Researcher: A phenylalanine on one of the target's helices offers its ring to the binder, near the exposed edge of a β-sheet. The target is a cyclic-phosphate processing receiver domain-containing protein.

Its sequence is: MNYKLFLDDERHPAEDGWVVARSSKEAIEIVTQRGMPQELALDHDLGFKVWGISGFGQSTEYDTSRTFVRWLIDELDAGRLKLPADFKYSVHSQNPVGSRWLLLTMADIVFQFQPV

The starting design, a 71-residue minibinder, is: SPWLDVLLALPSADAEALRELRDEVRARFPDHEVDVSVPPGASEAEFLIRPPPPGPLRPVQVRIRRREAAQ

The predicted pose of the binder on its target:
Amino acid sequence: MNYKLFLDDERHPAEDGWVVARSSKEAIEIVTQRGMPQELALDHDLGFKVWGISGFGQSTEYDTSRTFVRWLIDELDAGRLKLPADFKYSVHSQNPVGSRWLLLTMADIVFQFQPV
Amino acid sequence: SPWLDVLLALPSADAEALRELRDEVRARFPDHEVDVSVPPGASEAEFLIRPPPPGPLRPVQVRIRRREAAQ
Repeated sequence: MNYKLFLDDERHPAEDGWVVARSSKEAIEIVTQRGMPQELALDHDLGFKVWGISGFGQSTEYDTSRTFVRWLIDELDAGRLKLPADFKYSVHSQNPVGSRWLLLTMADIVFQFQPV
Repeated sequence: SPWLDVLLALPSADAEALRELRDEVRARFPDHEVDVSVPPGASEAEFLIRPPPPGPLRPVQVRIRRREAAQ
């Protein structure tokens, strides 16, 4: 069954029926388990994350949806994921550079991988 | 709908920002036809990114919300 994925570290979608991911890693996990969503809503900046490295201390990394989108490209190119028919995306970032990157990169994905 | 709808909220969508975005889209998709419009009275700009004919690929329609739409 189709699902909708909302990637944002803080905000909630305006409507019900979205699966929410709070990090690029979480979005990857959800898509790995459930396949490509019918609809994808993207923030760009996902904040600093503390990645636990057992026995080696913690590391802090700035997280963005670019990590998730690059992973999508790899999976689509390998044939491990497929875009659904009528796939839709939106971008709700207030970062103008990030918003443009997401717009252009997701448009390229759609043109390369949309089903015929 | 034969078009893919993309909604993008920009901090500013004045004429200069839209022109710059159009030029970036054209540079990224040099073989595509790119049109931009702001319908009269609209708070959104619309982009159409059409792949070259012939072919089965559908265009991407982008709706760009201006910053003031954050009400």

How do the two fit together?

Modeller: Every structure and outcome here is computed from a predicted interface, not measured. That phenylalanine is the target's Phe111, and the binder's Phe29, His32 and Ile49 gather around it. The binder's first strand extends the target's sheet, with Leu7 and Ala9 making backbone hydrogen bonds to Val91. Its first helix lies against the target's Arg100, Leu103 and Leu104. Each candidate is compared with the reference, the best design so far, beginning with this one.

Researcher: What does the edit Glu24Gln do to the binder?

Modeller: That candidate is inferior by the score. In the reference, Glu24 reaches from the first helix to form a salt bridge with the target's Arg100 and rests against Leu104. Glutamine is similar in size but uncharged, and with it no reliable binding pose emerges. The charge pair probably helps to locate the helix in this version of the design.

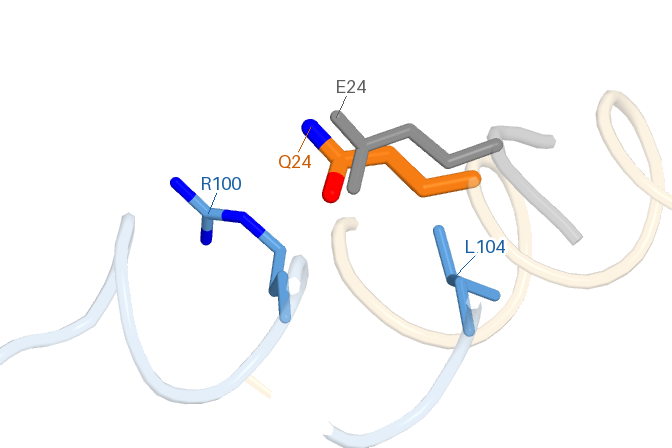
Glu24Gln beside the target's Arg100 and Leu104, with the old side chain gray, the new one orange and target residues blue. Only one of the repeated predictions is pictured each time, with dashes for its possible hydrogen bonds; a bond that most other predictions lack is treated as absent in the text.

Researcher: How about Leu4Ile together with Pro56Val?

Modeller: The score is essentially level, so the reference stays. On the binder's first strand, Leu4 touches the target's Val110, and isoleucine keeps that contact while also reaching Gln114. The loop residue Pro56 lies against the target's Val116, whereas valine finds no lasting partner. The binder's Leu7 also gains a backbone hydrogen bond to Tyr89. The gains and the loss may cancel, or each may matter little.

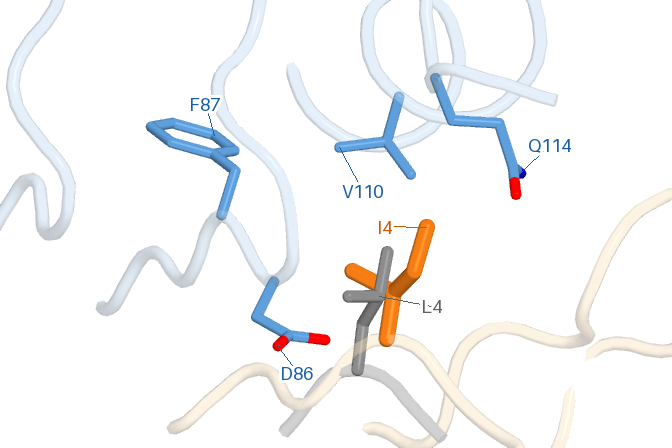
Leu4Ile with the target's Asp86, Phe87, Val110 and Gln114.

Researcher: And Ala17Gly with Ile49Met?

Modeller: By the score, this pair is far inferior. Ala17, in the binder's first helix, only grazes the target's Arg100, while Ile49 sits in a loop against Phe111. The candidate has no dependable pose. Glycine tends to loosen a helix, and methionine is more flexible than the branched isoleucine, so either edit could be responsible.

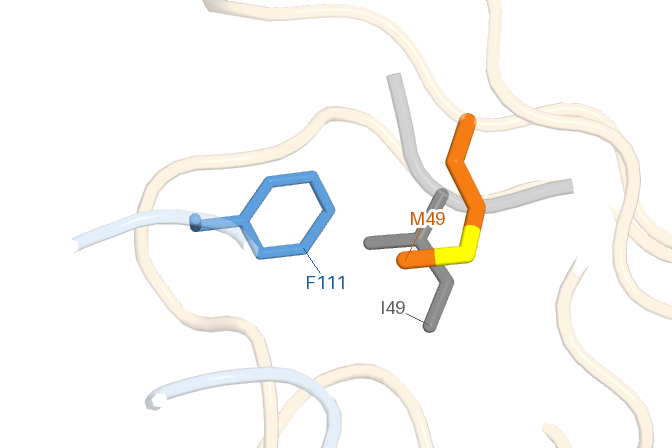
Ile49Met near the target's Phe111.

Researcher: What happens with Phe29Leu?

Modeller: It comes out inferior by the score. Phe29 lies in the loop just after the binder's first helix, where its ring covers the target's Ala107, Asp108 and Phe111. With leucine, the prediction cannot settle on a docked arrangement. Since this edit comes alone, it suggests that being hydrophobic is not enough here, and that the patch suits a broad, flat ring.

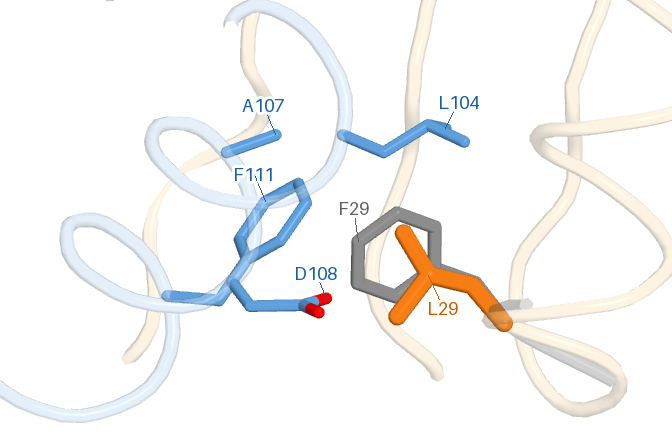
Phe29Leu among the target's Leu104, Ala107, Asp108 and Phe111.

Researcher: What do you make of Ser1Gln plus Glu46Ser?

Modeller: The score rates this candidate superior, and it becomes the reference with both edits. Position 1 is the binder's amino terminus and position 46 is in a loop, and neither has a stable contact with the target before or after. Elsewhere, the binder's Pro11 loses its contact with the target's Pro96. The contacts do not explain the gain, and neither edit can be credited alone.

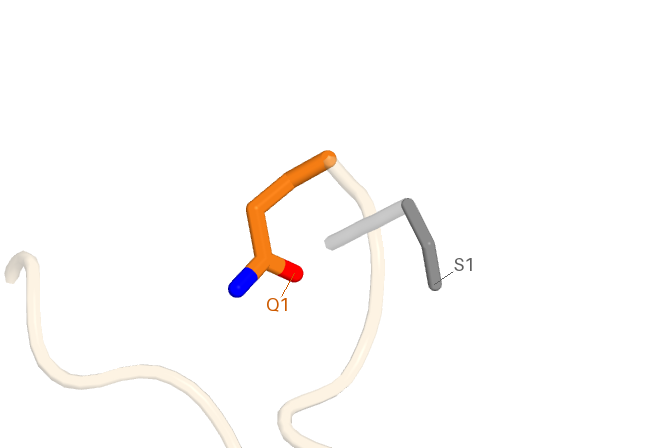
Ser1Gln, with no target residue near enough to be drawn.

Researcher: How does Val6Ile with His32Leu compare?

Modeller: It is inferior by a wide margin in the score. Val6, on the binder's first strand, rests on the target's Tyr89, and His32, on the second strand, meets Phe111. No trustworthy pose remains after the edits. Isoleucine's extra carbon might crowd the junction between the sheets, or leucine might be a poor substitute for a flat ring beside Phe111.

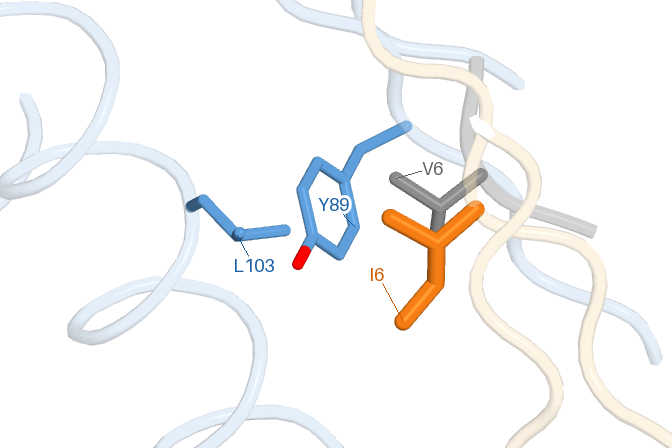
Val6Ile next to the target's Tyr89 and Leu103.

Researcher: What about Pro11Gln and Ala17Asp?

Modeller: These leave the candidate far inferior by the score. Pro11, in the loop after the binder's first strand, leans on the target's Gln94, and Ala17 is at the fringe of Arg100. Again the binder cannot be placed with confidence. Aspartate might seem a natural partner for arginine, but it is a poor helix former, and removing proline may slacken the loop. The two effects cannot be separated.

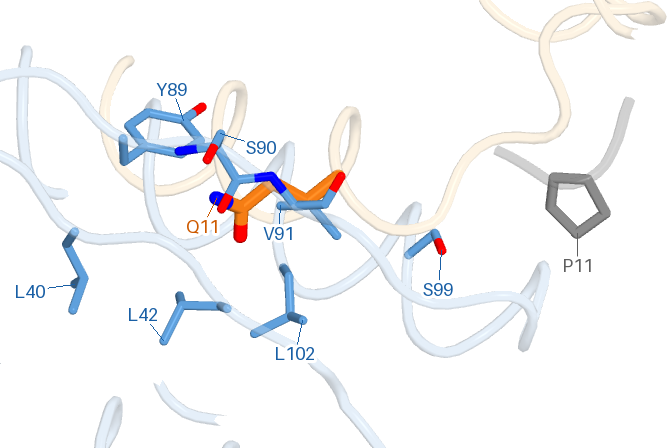
Pro11Gln, with target residues including Tyr89, Ser90, Val91 and Ser99.

Researcher: What comes of Arg67Lys on its own?

Modeller: This candidate is far superior by the score and takes over as the reference. Arg67, near the binder's carboxyl terminus, hydrogen-bonds to the backbone of the target's His92 and touches Gln94, but it also lies close to the positively charged Arg11. Lysine has no persistent target contact, and the pose shifts. The binder's Leu4 now reaches Ala107 and Phe111, and Phe29 adds Leu104. In exchange, Glu20 loses a salt bridge with Arg100, Leu21 leaves Leu103, and Ile49 leaves Phe111.

Lysine is positive too, so the likely benefit is that the charge is no longer held beside the target's Arg11, letting the binder settle differently. A residue can make a hydrogen bond and still be a liability.

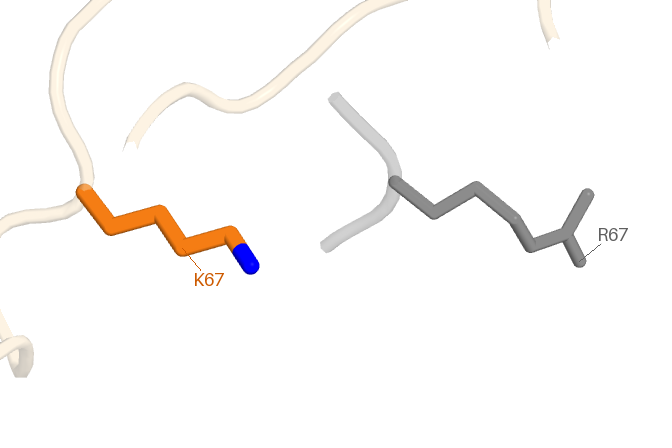
Arg67Lys, with no target residue within drawing range.

Researcher: How does Ala17Val fare alongside Pro56Ala?

Modeller: It is superior by the score, so both edits pass into the reference. Valine at binder position 17 only brushes the target's Arg100, as alanine does. Pro56, now at the edge of the target's Gln94, gives way to an alanine with no regular contact, and the binder's Pro54 also loses touch with Gln94. The contacts offer no clear reason for the gain. Position 17 evidently accepts valine, but the benefit belongs to the pair.

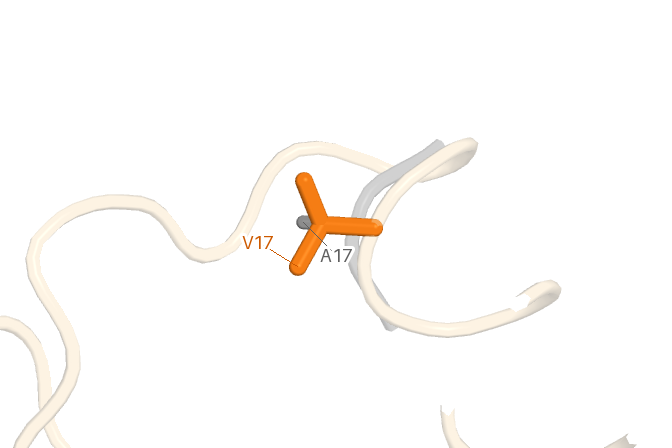
Ala17Val, shown without target residues because none is close enough.

Researcher: And if the edits are Leu48Asn and Gly55Ala?

Modeller: The score hardly moves, and neither is kept. Both lie in the binder's long loop. Leu48 makes a backbone hydrogen bond with the target's Ala14 and also packs against it, while asparagine retains only the bond, which needs no particular side chain. Gly55 hydrogen-bonds through its backbone to Gln94, which alanine merely skims. The binder's Arg50 gains contact with His12, perhaps offsetting those losses.

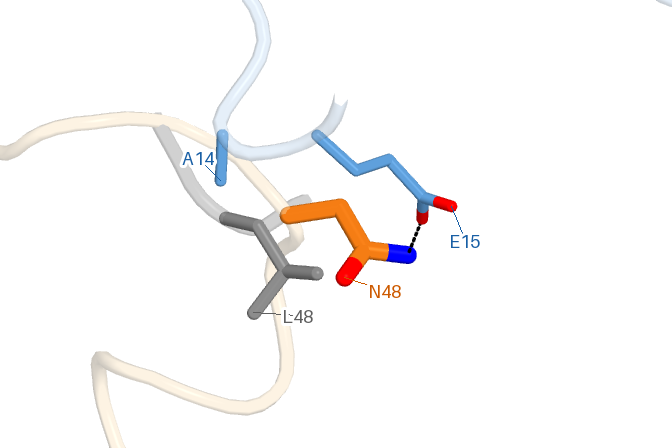
Leu48Asn by the target's Ala14 and Glu15.

Researcher: What does Leu57Ile change?

Modeller: The candidate is on a par with the reference by the score and is not adopted. Either side chain at this binder loop position rests against the target's Gln94. The binder's Ala9 trades a backbone hydrogen bond with Ser93 for one to Gln94. This spot seems indifferent to where the side chain branches.

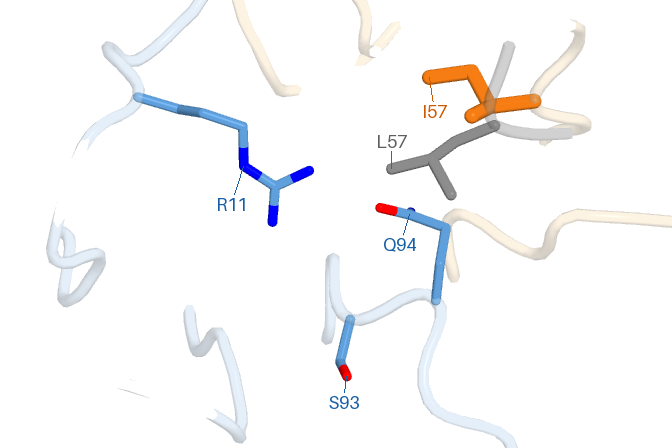
Leu57Ile with the target's Arg11, Ser93 and Gln94.

Researcher: What about Val6Ile again, now with Arg28Trp?

Modeller: The score marks it as far inferior. The binder's Val6 sits between the target's Tyr89 and Leu103. Isoleucine keeps Tyr89 but exchanges Leu103 for Ala107, and the binder's Leu4 loses Tyr89. Arg28, at the end of the first helix, lies on the target's Leu104 and forms a salt bridge with Asp108, whereas tryptophan keeps only the Leu104 contact. Both candidates carrying Val6Ile fare badly, which casts suspicion on extra bulk there, but neither isolates it.

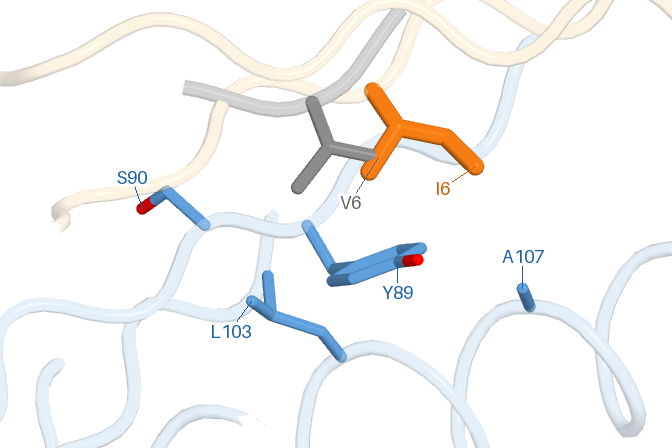
Val6Ile among the target's Tyr89, Ser90, Leu103 and Ala107.

Researcher: How do His32Phe and Ile49Val do?

Modeller: They tie with the reference by the score, so it stands. Phenylalanine at binder position 32 meets the target's Phe111 just as histidine does, consistent with a ring suiting that place. Since the shift in pose, the binder's Ile49 lies against the target's Arg11 and His92. Valine keeps both and adds the target's Phe6, without a net advantage for the pair.

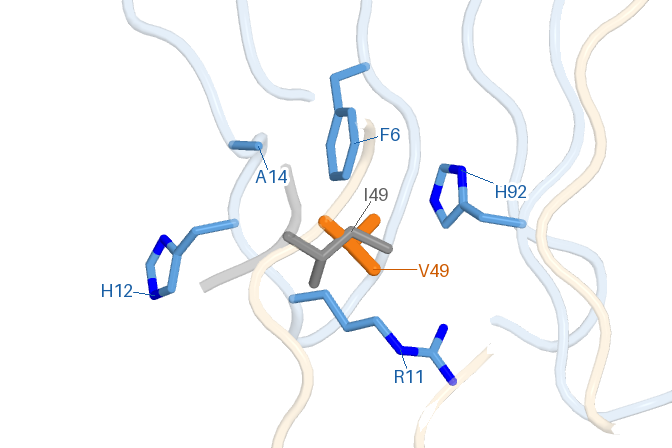
Ile49Val near the target's Phe6, Arg11 and His92.

Researcher: And Arg28Lys alone?

Modeller: By the score it is neither superior nor inferior, and arginine stays. Lysine still lays its hydrocarbon stem on the target's Leu104 but makes no salt bridge with Asp108. That bridge therefore looks dispensable, and its loss alone is unlikely to explain the result for the tryptophan candidate.

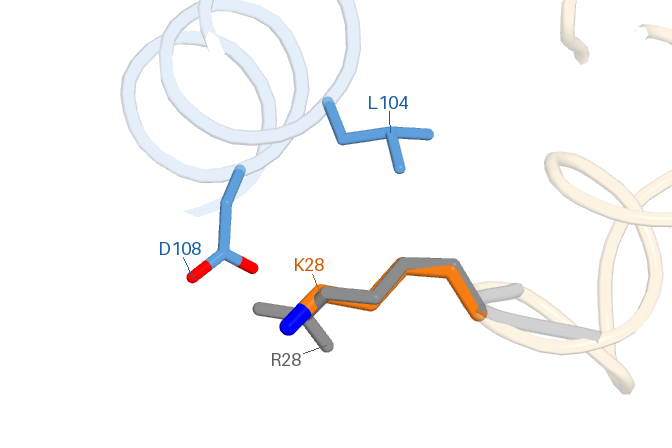
Arg28Lys beside the target's Leu104 and Asp108.

Researcher: What is the effect of Leu21Val?

Modeller: The score is much the same, leaving the reference in place. From the binder's first helix, both leucine and the shorter valine touch the target's Arg100. The binder's Glu24 slips off Leu104, at no evident cost. A smaller hydrophobic side chain appears sufficient here.

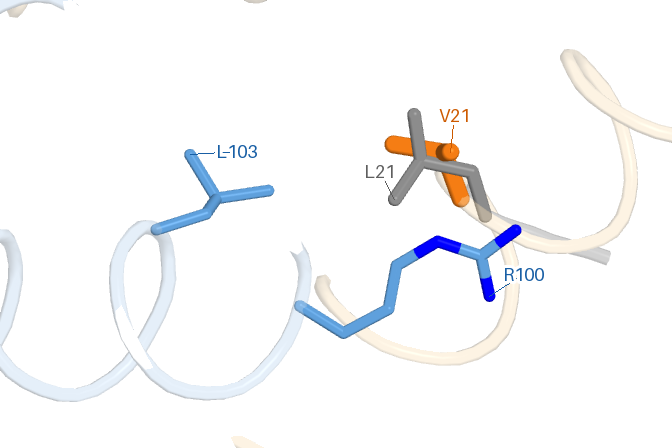
Leu21Val with the target's Arg100 and Leu103.

Researcher: What does Glu24Gln do on the current reference?

Modeller: This time the two are comparable by the score, and glutamate is retained. Glutamine stays against the target's Arg100 but gives up the salt bridge and the Leu104 contact. The same edit is harmful in the starting design, so the shifted interface presumably depends less on this charge pair. An edit's effect depends on the design around it.

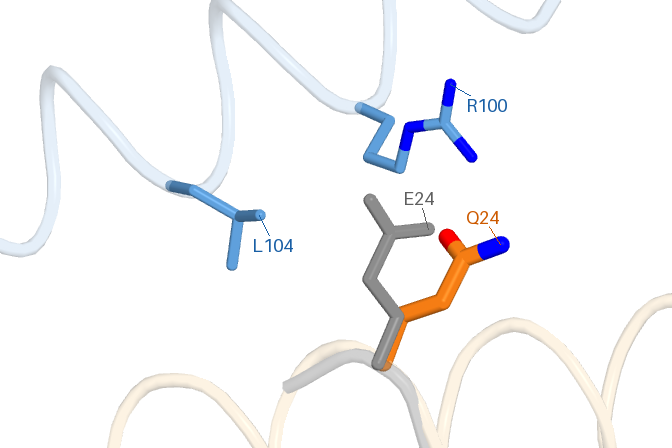
Glu24Gln alongside the target's Arg100 and Leu104.

Researcher: Which design is best overall?

Modeller: The one carrying Ser1Gln, Ala17Val, Glu46Ser, Pro56Ala and Arg67Lys. It is far superior to the start by the score, and its interface is predicted with confidence.

Its sequence is: QPWLDVLLALPSADAEVLRELRDEVRARFPDHEVDVSVPPGASEASFLIRPPPPGALRPVQVRIRRKEAAQ

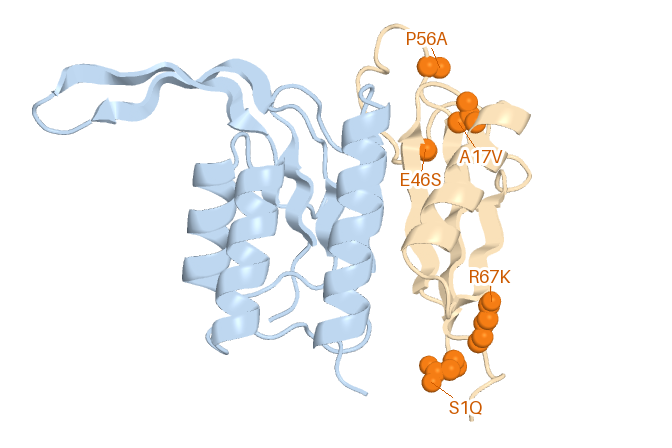
The whole final complex, with the target pale blue, the binder pale orange and side chains that differ from the start as orange spheres.

Researcher: So what does this target want from a binder?

Modeller: The predictions favor a strand paired with the target's Val91 and Ser93 through the backbone of binder residues 7 and 9. Beside it, the binder's hydrophobic Leu4, Val6 and Leu8 cover the surface from Tyr89 across Leu103 to Phe111. The target's Phe111 is also met by Phe29, which is favored over leucine, and by a ring at position 32, either histidine or phenylalanine.

Along the binder's helix, the predictions suit hydrophobic side chains at 21 and 25 and a long one at 28, facing the target's Arg100 and Leu104. The salt bridges from Glu24 and Arg28 each look optional in the final pose, though Glu24 matters in the starting one. Binder residues 48 and 50 add backbone bonds to the target's Ala14 and His12.

The clearest thing to avoid is an arginine at binder position 67, held close to the target's Arg11. More tentatively, because these edits only appear in pairs, the predictions discourage isoleucine at 6, glutamine at 11, glycine or aspartate at 17, tryptophan at 28, leucine at 32 and methionine at 49.